# Reading the edits to a minibinder against a mycobacterial cellulose-binding protein

The surface this binder covers is a stretch of beta strands and neighbouring loops, where exposed aromatic rings lie among small polar side chains and an arginine. It belongs to a cellulose-binding domain-containing protein from the Mycobacterium ulcerans group, and the sequence shown may be just one domain. The 83-residue binder meets it with its second and third helices.

Target: MLNGESCTSAPDLAPASAPPPPSADDAAATLAVISQWNTGFVANYEIANTGSTALDGWKLEFDLPADESVTRAWSSKLSKTGTHYVLTPESYNTTIAPGSSGTVGFQAAQTSTYSAPANCQLNGKTCGDGPAPTASVRH

Starting binder: SSEDDDDDDDEELIEILRRMMREIEEILEELEDSEDGKGLRRFFQMLQSKMKRFAKTGDKVLFEELLQELKGLREILKELKAA

Backbone model:
Amino acid sequence: MLNGESCTSAPDLAPASAPPPPSADDAAATLAVISQWNTGFVANYEIANTGSTALDGWKLEFDLPADESVTRAWSSKLSKTGTHYVLTPESYNTTIAPGSSGTVGFQAAQTSTYSAPANCQLNGKTCGDGPAPTASVRH
Amino acid sequence: SSEDDDDDDDEELIEILRRMMREIEEILEELEDSEDGKGLRRFFQMLQSKMKRFAKTGDKVLFEELLQELKGLREILKELKAA
């Protein structure tokens, strides 16, 4: 959920009371599908720290449809509940410096056509589509 | 010591990665006529590029990422070859 002042609100001319700047926990995760074959695919998430202080700890979550399942994850610890997946850091990538990013990835099995992961959350917030936030462009 | 001799350690790490990459490339060559093998060659090429970044920077996070990704790719390829 974005603030109403972020250009999705009706008034595009009311700059009076901006909310506080984003906290030091600003981060984004961006999906890239790297390879697909008949029975599976490989995808990466790039976790970027867009804030001004270190990101100490992250949790990346997403859903896969029932005909897909993660079979391997790398650079992260994997857990699963039903069709919901959680990736958490290894020791070497727990902290992401300001302005930096880390890459995590996984292999998934699929039994039909590919469907992208859904409902991505990073530290409980929607992952976004990388460094181009959508709201500020339209006002 | 007053200077980090990580260059020697990095060279060993590079050789570990190169050996794994040679193993993977052999399997990819055996699968070169399949559409599945062609898709995974793109993944391998991305790992080759990350390897070059590790070799230039000595970034140990890149090494750890590479090692896990190469292990994963090798297992995927072994599964496809056995199928």
């Amino acid at each position: 959920m974005l603030n109403g002042e972020s250009c999705t609100s009706a008034p595009d001319l009311a700059p009076a009371s901006a909310p506080p700047p984003p906290s030091a926990d600003d981060a984004a995760a961006t999906l890239a599908v790297i390879s697909q074959w008949n029975t599976g695919f490989v995808a990466n998430y790039e976790i970027a720290n867009t804030g001004s202080t270190a990101l100490d700890g992250w949790k990346l979550e997403f859903d896969l449809p029932a005909d897909e399942s993660v079979t391997r994850a790398w650079s992260s610890k994997l857990s699963k509940t039903g069709t919901h997946y959680v990736l958490t850091p290894e020791s070497y990538n727990t902290t992401i410096a300001p302005g930096s990013s880390g890459t995590v990835g996984f292999q998934a099995a699929q039994t039909s056509t590919y469907s992208a992961p859904a409902n991505c959350q990073l530290n409980g917030k929607t992952c976004g589509d990388g460094p181009a936030p959508t709201a500020s462009v339209r006002h | 010591s007053s200077e980090d001799d990580d260059d020697d350690d990095d060279e060993e790490l590079i050789e570990i990665l190169r050996r794994m990459m040679r193993e993977i490339e052999e399997i990819l060559e055996e699968l070169e006529d399949s559409e599945d093998g062609k898709g995974l060659r793109r993944f391998f090429q991305m790992l080759q590029s990350k390897m070059k970044r590790f070799a230039k920077t000595g970034d140990k996070v890149l090494f750890e990422e590479l090692l896990q990704e190469l292990k994963g790719l090798r297992e995927i390829l072994k599964e496809l070859k056995a199928a």

All structures and outcomes here are computed: an interface score from predicted structures decides each verdict, and nothing is measured. Each mutant is built from the running best, initially the starting binder, and compared with it. Edited residues always belong to the binder.

## I76L

Ile76, in helix 3, rests against the target's Trp37 and Gln107. Can its isomer leucine stand in?

Result: The mutant is inferior by the score. Leu76 keeps Gln107 but loses Trp37, and the binder's Glu65 and Gln68 lose their target contacts. Where the side chain branches seems to matter.

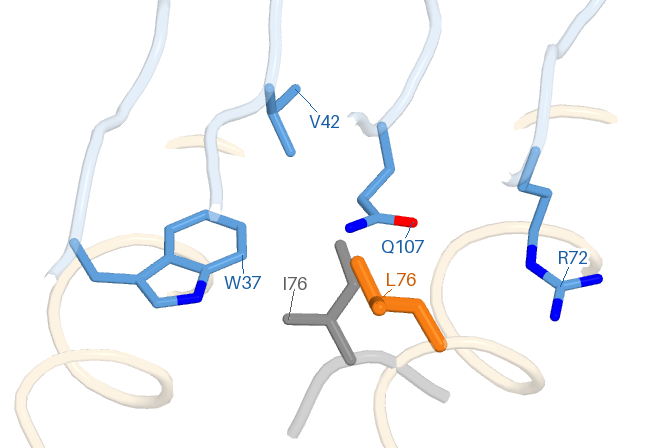
I76L near target Trp37, Val42, Arg72 and Gln107, with the old side chain gray, the new one orange and target residues blue. Only one of the repeated predictions is pictured each time, with dashes for its possible hydrogen bonds; the text follows the consensus of the predictions, so the two can differ.

## E69Y

Glu69, in helix 3, lies against the target's Trp74. What happens with an aromatic ring here?

Result: By the score, tyrosine is inferior. It touches Trp74 and hydrogen-bonds to target Asn44 and the Gly105 backbone, but the binder's Glu65 and Gln68 lose their contacts. Its bulk may unsettle the helix's fit.

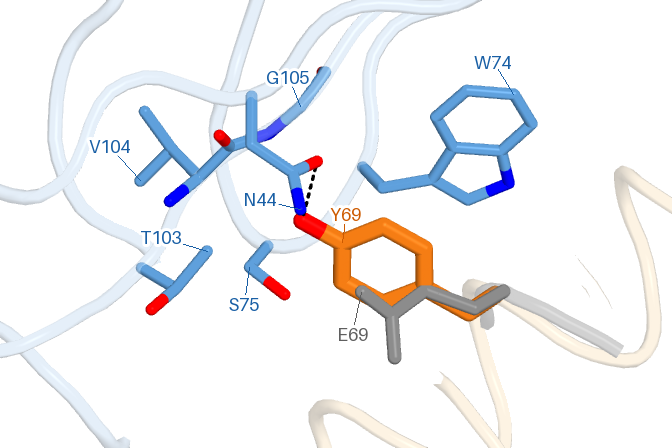
E69Y beside target Asn44, Trp74 and Gly105.

## G39D, R42E and E65W

In helix 2, Gly39 makes a backbone hydrogen bond to target Ser35, and Arg42 grazes target Ile34. Glu65, in helix 3, hydrogen-bonds to the target's Thr103 backbone. How do two acids and a tryptophan fare?

Result: This mutant is far inferior, and the prediction cannot place it reliably on the target. No single edit can be blamed.

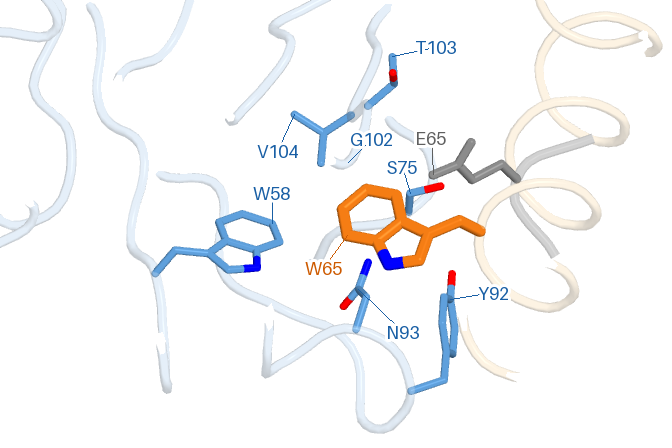
E65W with target Ser75, Tyr92 and Thr103.

## E69A

Glu69 still leans on the target's Trp74. What if it is trimmed to a methyl group?

Result: Alanine is superior by the score and enters the running best. It only brushes Trp74, and the binder's Gln68 leaves that ring, but binder Lys50 gains a hydrogen bond to target Thr103. Removing bulk and charge probably lets the helices settle more comfortably.

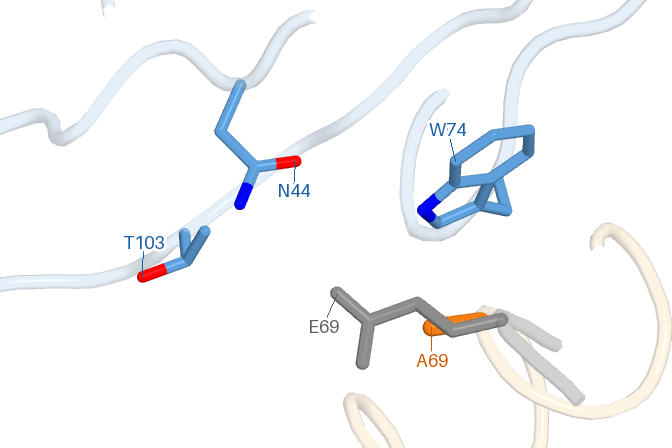
E69A near target Asn44, Trp74 and Thr103.

## E35W, I76S and E79Q

Glu35, in helix 2, has no consistent partner. In helix 3, Ile76 now touches target Trp37, Trp74 and Gln107, while Glu79 forms a salt bridge with target Arg72. What follows from replacing all three?

Result: The score finds the mutant far inferior. Ser76 and Gln79 hydrogen-bond to Gln107, and the new tryptophan skims target Gln36. Position 76 loses its ring contacts, the salt bridge goes, and the binder's links to target Thr103 disappear. These losses plausibly outweigh the new bonds, though the edits cannot be separated.

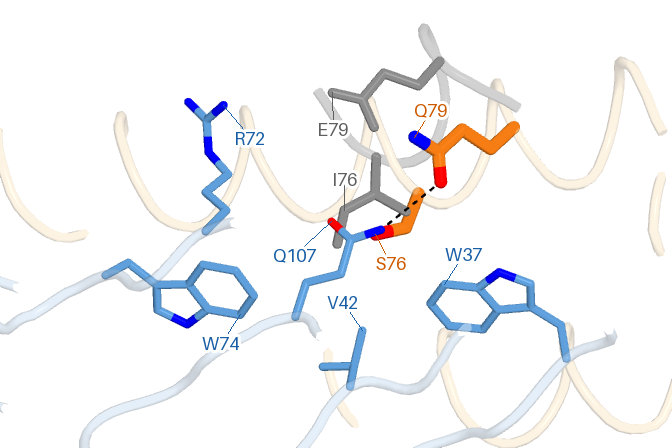
I76S and E79Q among target Trp37, Arg72, Trp74 and Gln107.

## A69W

Ala69 sits at the edge of contact with target Trp74. What does the largest side chain do here?

Result: Tryptophan proves far inferior. It reaches target Arg72, Ala73, Trp74 and Phe106, but the binder shifts, parting its Met46 from target Ile34 and breaking its hydrogen bonds to Thr103. The ring apparently fits only by displacing the binder.

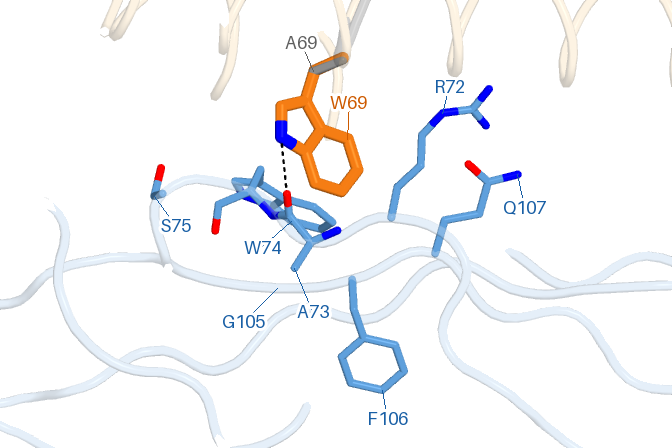
A69W with target Arg72, Ala73, Trp74 and Phe106, the old binder overlaid on the new pose.

## E3N

Glu3, in the N-terminal loop, makes no lasting contact with the target. Does removing its charge matter?

Result: The two designs are about level by the score, and the running best stays. Asn3 also has no partner, which likely explains the tie.

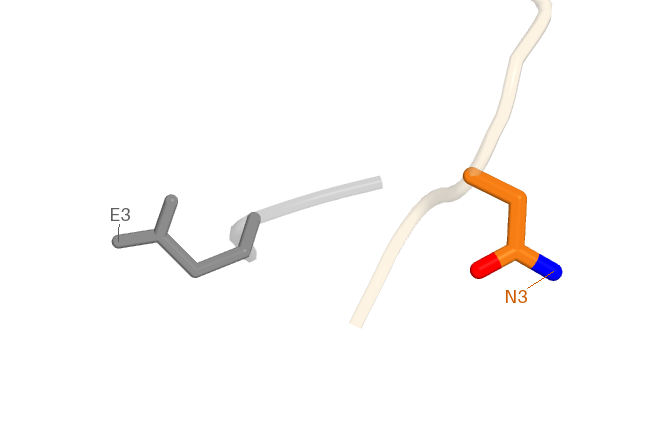
E3N, the old binder overlaid on the new pose, with no target residue near enough to draw.

## A69L

Ala69 lightly brushes the target's Trp74. How does a medium-sized hydrophobic side chain compare?

Result: Leucine is far inferior by the score. It rests on Trp74, while binder Met46 loses target Ile34. Since alanine also beats glutamate, tyrosine and tryptophan, small size seems to count for more than hydrophobicity here.

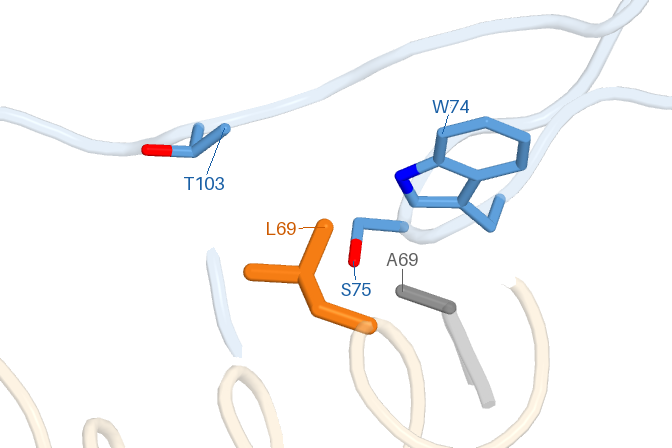
A69L beside target Trp74, Ser75 and Thr103.

## G39E, E65P and E79G

Gly39 grazes target Ser35, Glu65 touches Thr103 and bonds to its backbone, and Glu79 pairs with Arg72. What do these three replacements bring?

Result: A far inferior mutant emerges. Glu39 gains a backbone bond to Ser35 and touches target Gln36, Pro65 trades Thr103 for target Ser75 and Tyr92, and Gly79 has no partner. Lost polar contacts may contribute, as may proline and glycine weakening helix 3.

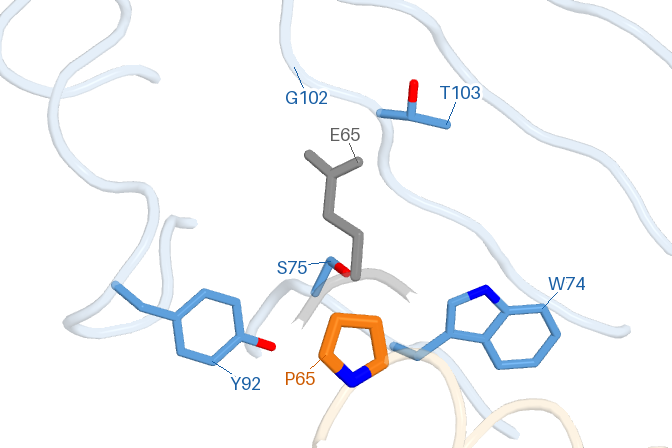
E65P near target Ser75, Tyr92 and Thr103.

## I76M

Ile76 nestles against target Trp37, Trp74 and Gln107. Does a longer, flexible chain suit that spot?

Result: By the score, methionine is far inferior. It exchanges Trp37 for target Val42. Binder Asp36 and Phe43 gain contacts, but Met46 and Glu65 lose theirs. As with leucine, isoleucine's compact, beta-branched shape appears hard to replace.

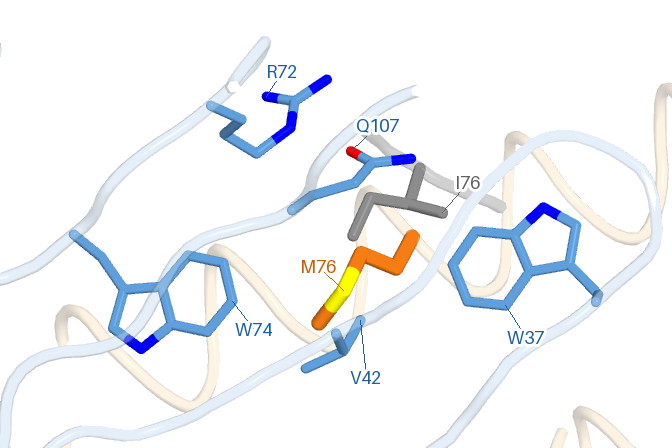
I76M among target Trp37, Val42, Trp74 and Gln107.

## E75K

Glu75, in helix 3, lies against the target's Arg72. What does reversing its charge do?

Result: The reversal is inferior. Lys75 still touches Arg72, bringing positive charges together, and repulsion is the likely cost. Binder Glu65 also lies less closely against target Thr103.

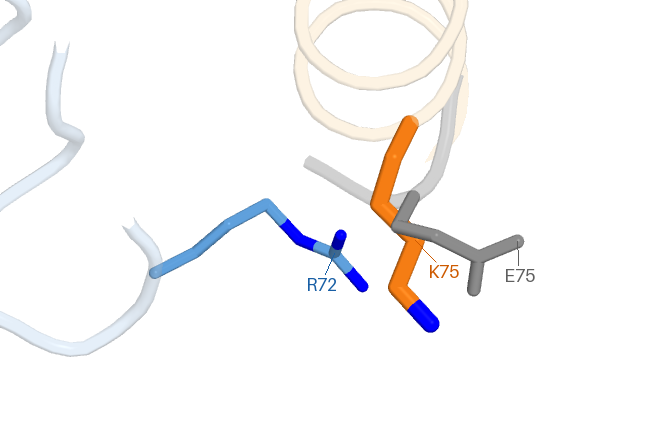
E75K next to target Arg72.

## V61A

Val61, in helix 3, just reaches the target's Tyr92. How does a smaller residue fare?

Result: The score rates it inferior. Ala61 makes fuller contact with Tyr92, but binder Glu65 loses its bond to the target's Thr103 backbone. A small repositioning of the helix could explain both changes.

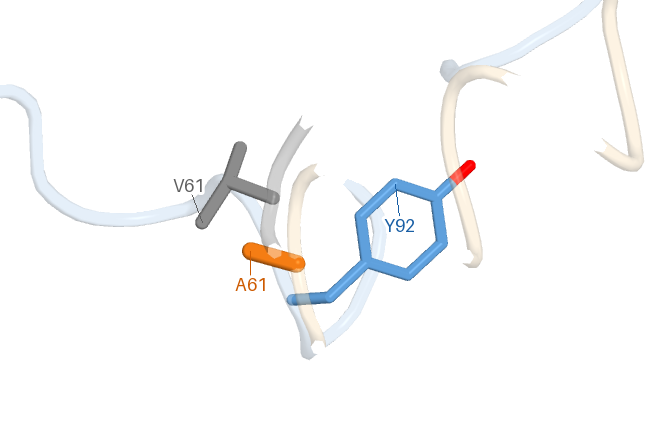
V61A next to target Tyr92.

## D7R, E64Y and G72A

Asp7, in helix 1, has no regular target contact. In helix 3, Glu64 touches target Tyr92, and Gly72 skims target Arg72 and Trp74. What is their combined effect when edited?

Result: The mutant is superior by the score, and all three edits join the running best. Tyr64 rests against Tyr92, Ala72 meets Trp74, and Arg7 has no partner. Aromatic contact and a helix-favouring methyl group are both plausible gains, but neither is tested alone.

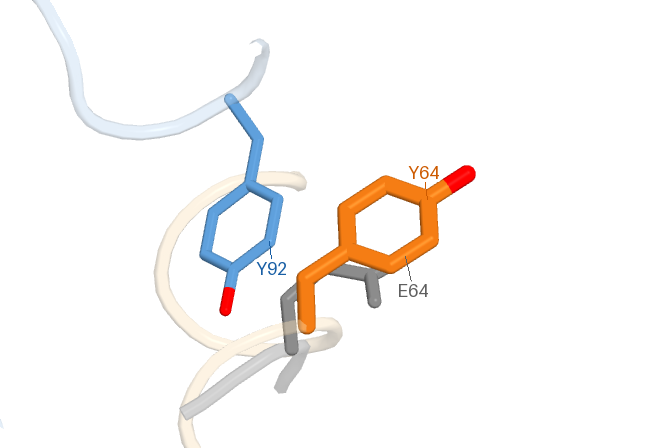
E64Y beside target Tyr92.

## A72M

Ala72 sits against the target's Trp74. What happens when it grows into methionine?

Result: The longer chain is far inferior. Met72 touches both Trp74 and target Arg72, so missing contacts do not explain the drop. Space over this ring may be tight, as at binder position 69.

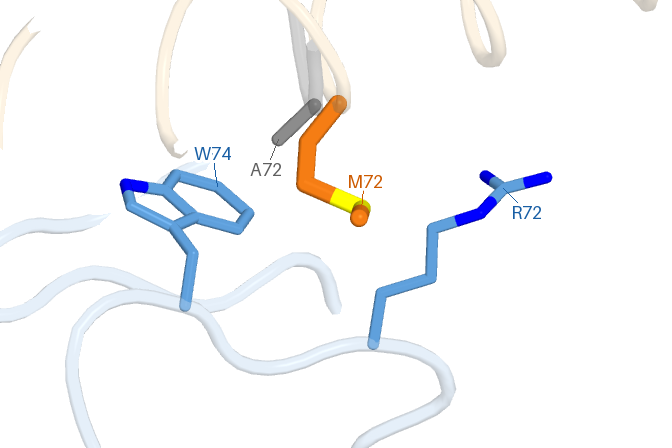
A72M with target Arg72 and Trp74.

## L40T

Leu40, in helix 2, currently touches target Ser35. Does a smaller, more polar residue change things?

Result: The score is essentially unchanged, and leucine stays. Thr40 touches target Trp37 instead, suggesting that this position has some latitude.

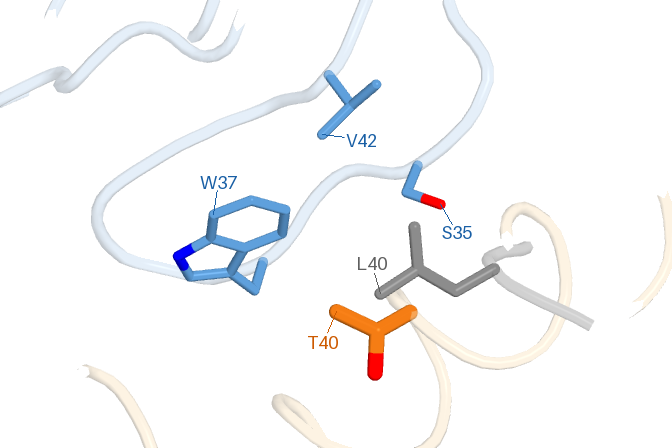
L40T near target Ser35, Trp37 and Val42.

## D36P

Asp36, early in helix 2, touches target Trp37 and makes a backbone hydrogen bond to Ser35. How does proline fare here?

Result: Proline comes out superior and is carried forward. The contacts are the same, so they do not explain the gain. Proline often suits a helix's first turn, and its nonpolar ring may be a better neighbour for tryptophan than a charge is.

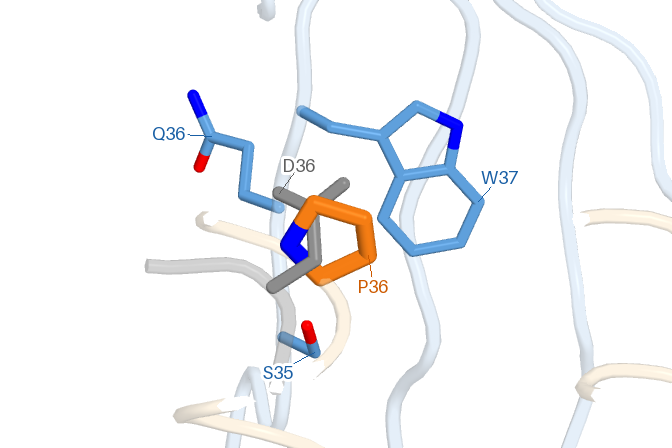
D36P beside target Ser35, Gln36 and Trp37.

## G39A

Gly39 now makes only glancing contact with target Ile34 and Ser35. What does an added methyl group do?

Result: Superior by the score, this mutant becomes the running best. Ala39 touches target Trp37, as binder Glu35 and Leu40 now do. Backbone hydrogen bonds to Ser35 form from Ala39 and Phe43, while Pro36 loses its own and Leu40 leaves target Ser35 and Val42. Alanine probably steadies the helix and fills a small gap.

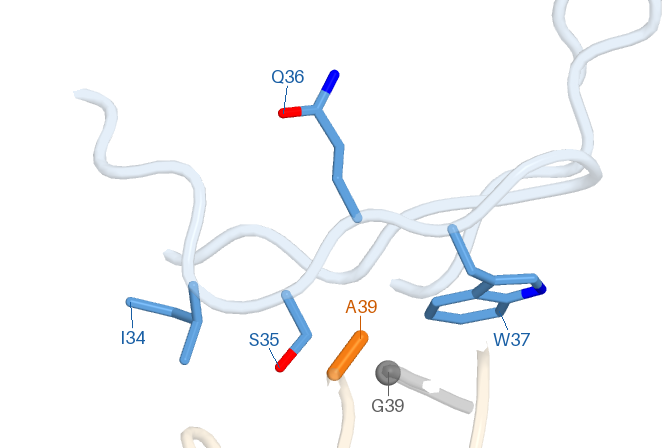
G39A near target Ile34, Ser35, Gln36 and Trp37.

## S2N, E15R and S49R

Ser2 in the N-terminal loop, Glu15 in helix 1 and Ser49 in helix 2 all lack consistent target partners. Does adding positive charge matter?

Result: The mutant is comparable by the score and is not kept. None of the new residues engages the target steadily, which fits the lack of effect.

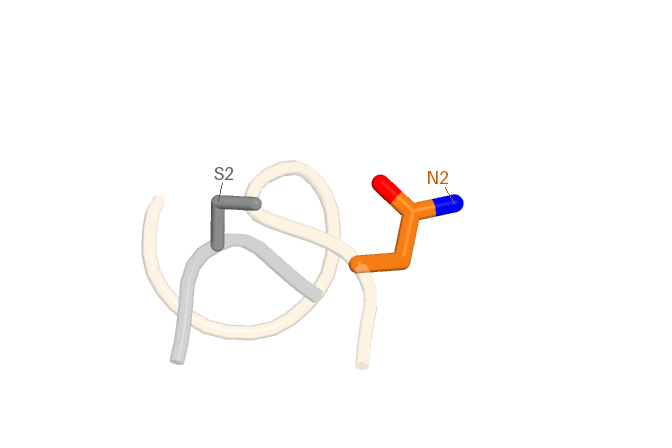
S2N, the old binder overlaid on the new pose, with no target residue within drawing range.

## D6H, L40E and E65I

Asp6, in helix 1, has no settled partner. Leu40 touches target Trp37, and Glu65 touches Thr103 and bonds to its backbone. How does this combination fare?

Result: It is far inferior, with no dependable placement on the target. Isoleucine cannot make Glu65's side-chain hydrogen bond, and a charge may sit poorly beside Trp37, but the cause remains unresolved.

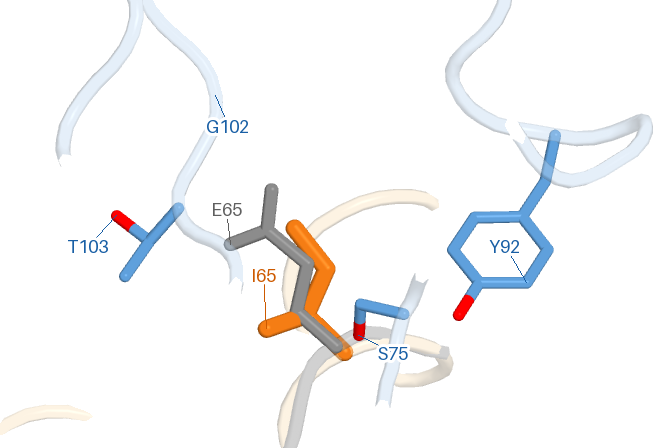
E65I with target Ser75, Tyr92 and Thr103, the mutant overlaid on the earlier design's pose.

## The final design

The overall best carries D7R, D36P, G39A, E64Y, E69A and G72A. It is far superior to the start by the score, and its interface is predicted with confidence.

Final binder: SSEDDDRDDDEELIEILRRMMREIEEILEELEDSEPGKALRRFFQMLQSKMKRFAKTGDKVLFYELLQALKALREILKELKAA

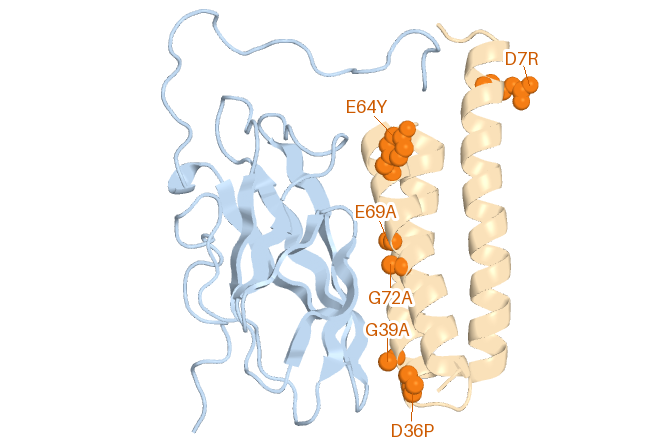
The final complex, with the target pale blue, the binder pale orange and side chains that differ from the start as orange spheres.

## What this target wants

Along helix 2, the predictions favor compact, nonpolar Pro36 and Ala39 against the target's Trp37, with backbone hydrogen bonding to its Ser35. Binder Glu35 and Leu40 also touch Trp37, and threonine does about as well at 40. Binder Phe43 spans target Ile34, Val42 and Trp74, and Met46 covers Ile34, though neither is varied.

Along helix 3, they favor alanine at binder positions 69 and 72, over target Trp74, and isoleucine at 76. The best design also keeps Val61, sets Tyr64 against target Tyr92, bonds Glu65 to the Thr103 backbone and pairs Glu79 with Arg72. Positions 64, 65 and 79 change only alongside other edits, so their individual worth is less certain.

The predictions disfavor bulk at binder positions 69 and 72, leucine or methionine at 76, and positive charge at 75, beside the target's arginine. Mutants that alter only residues away from the interface make little difference, and a new contact often comes with losses elsewhere.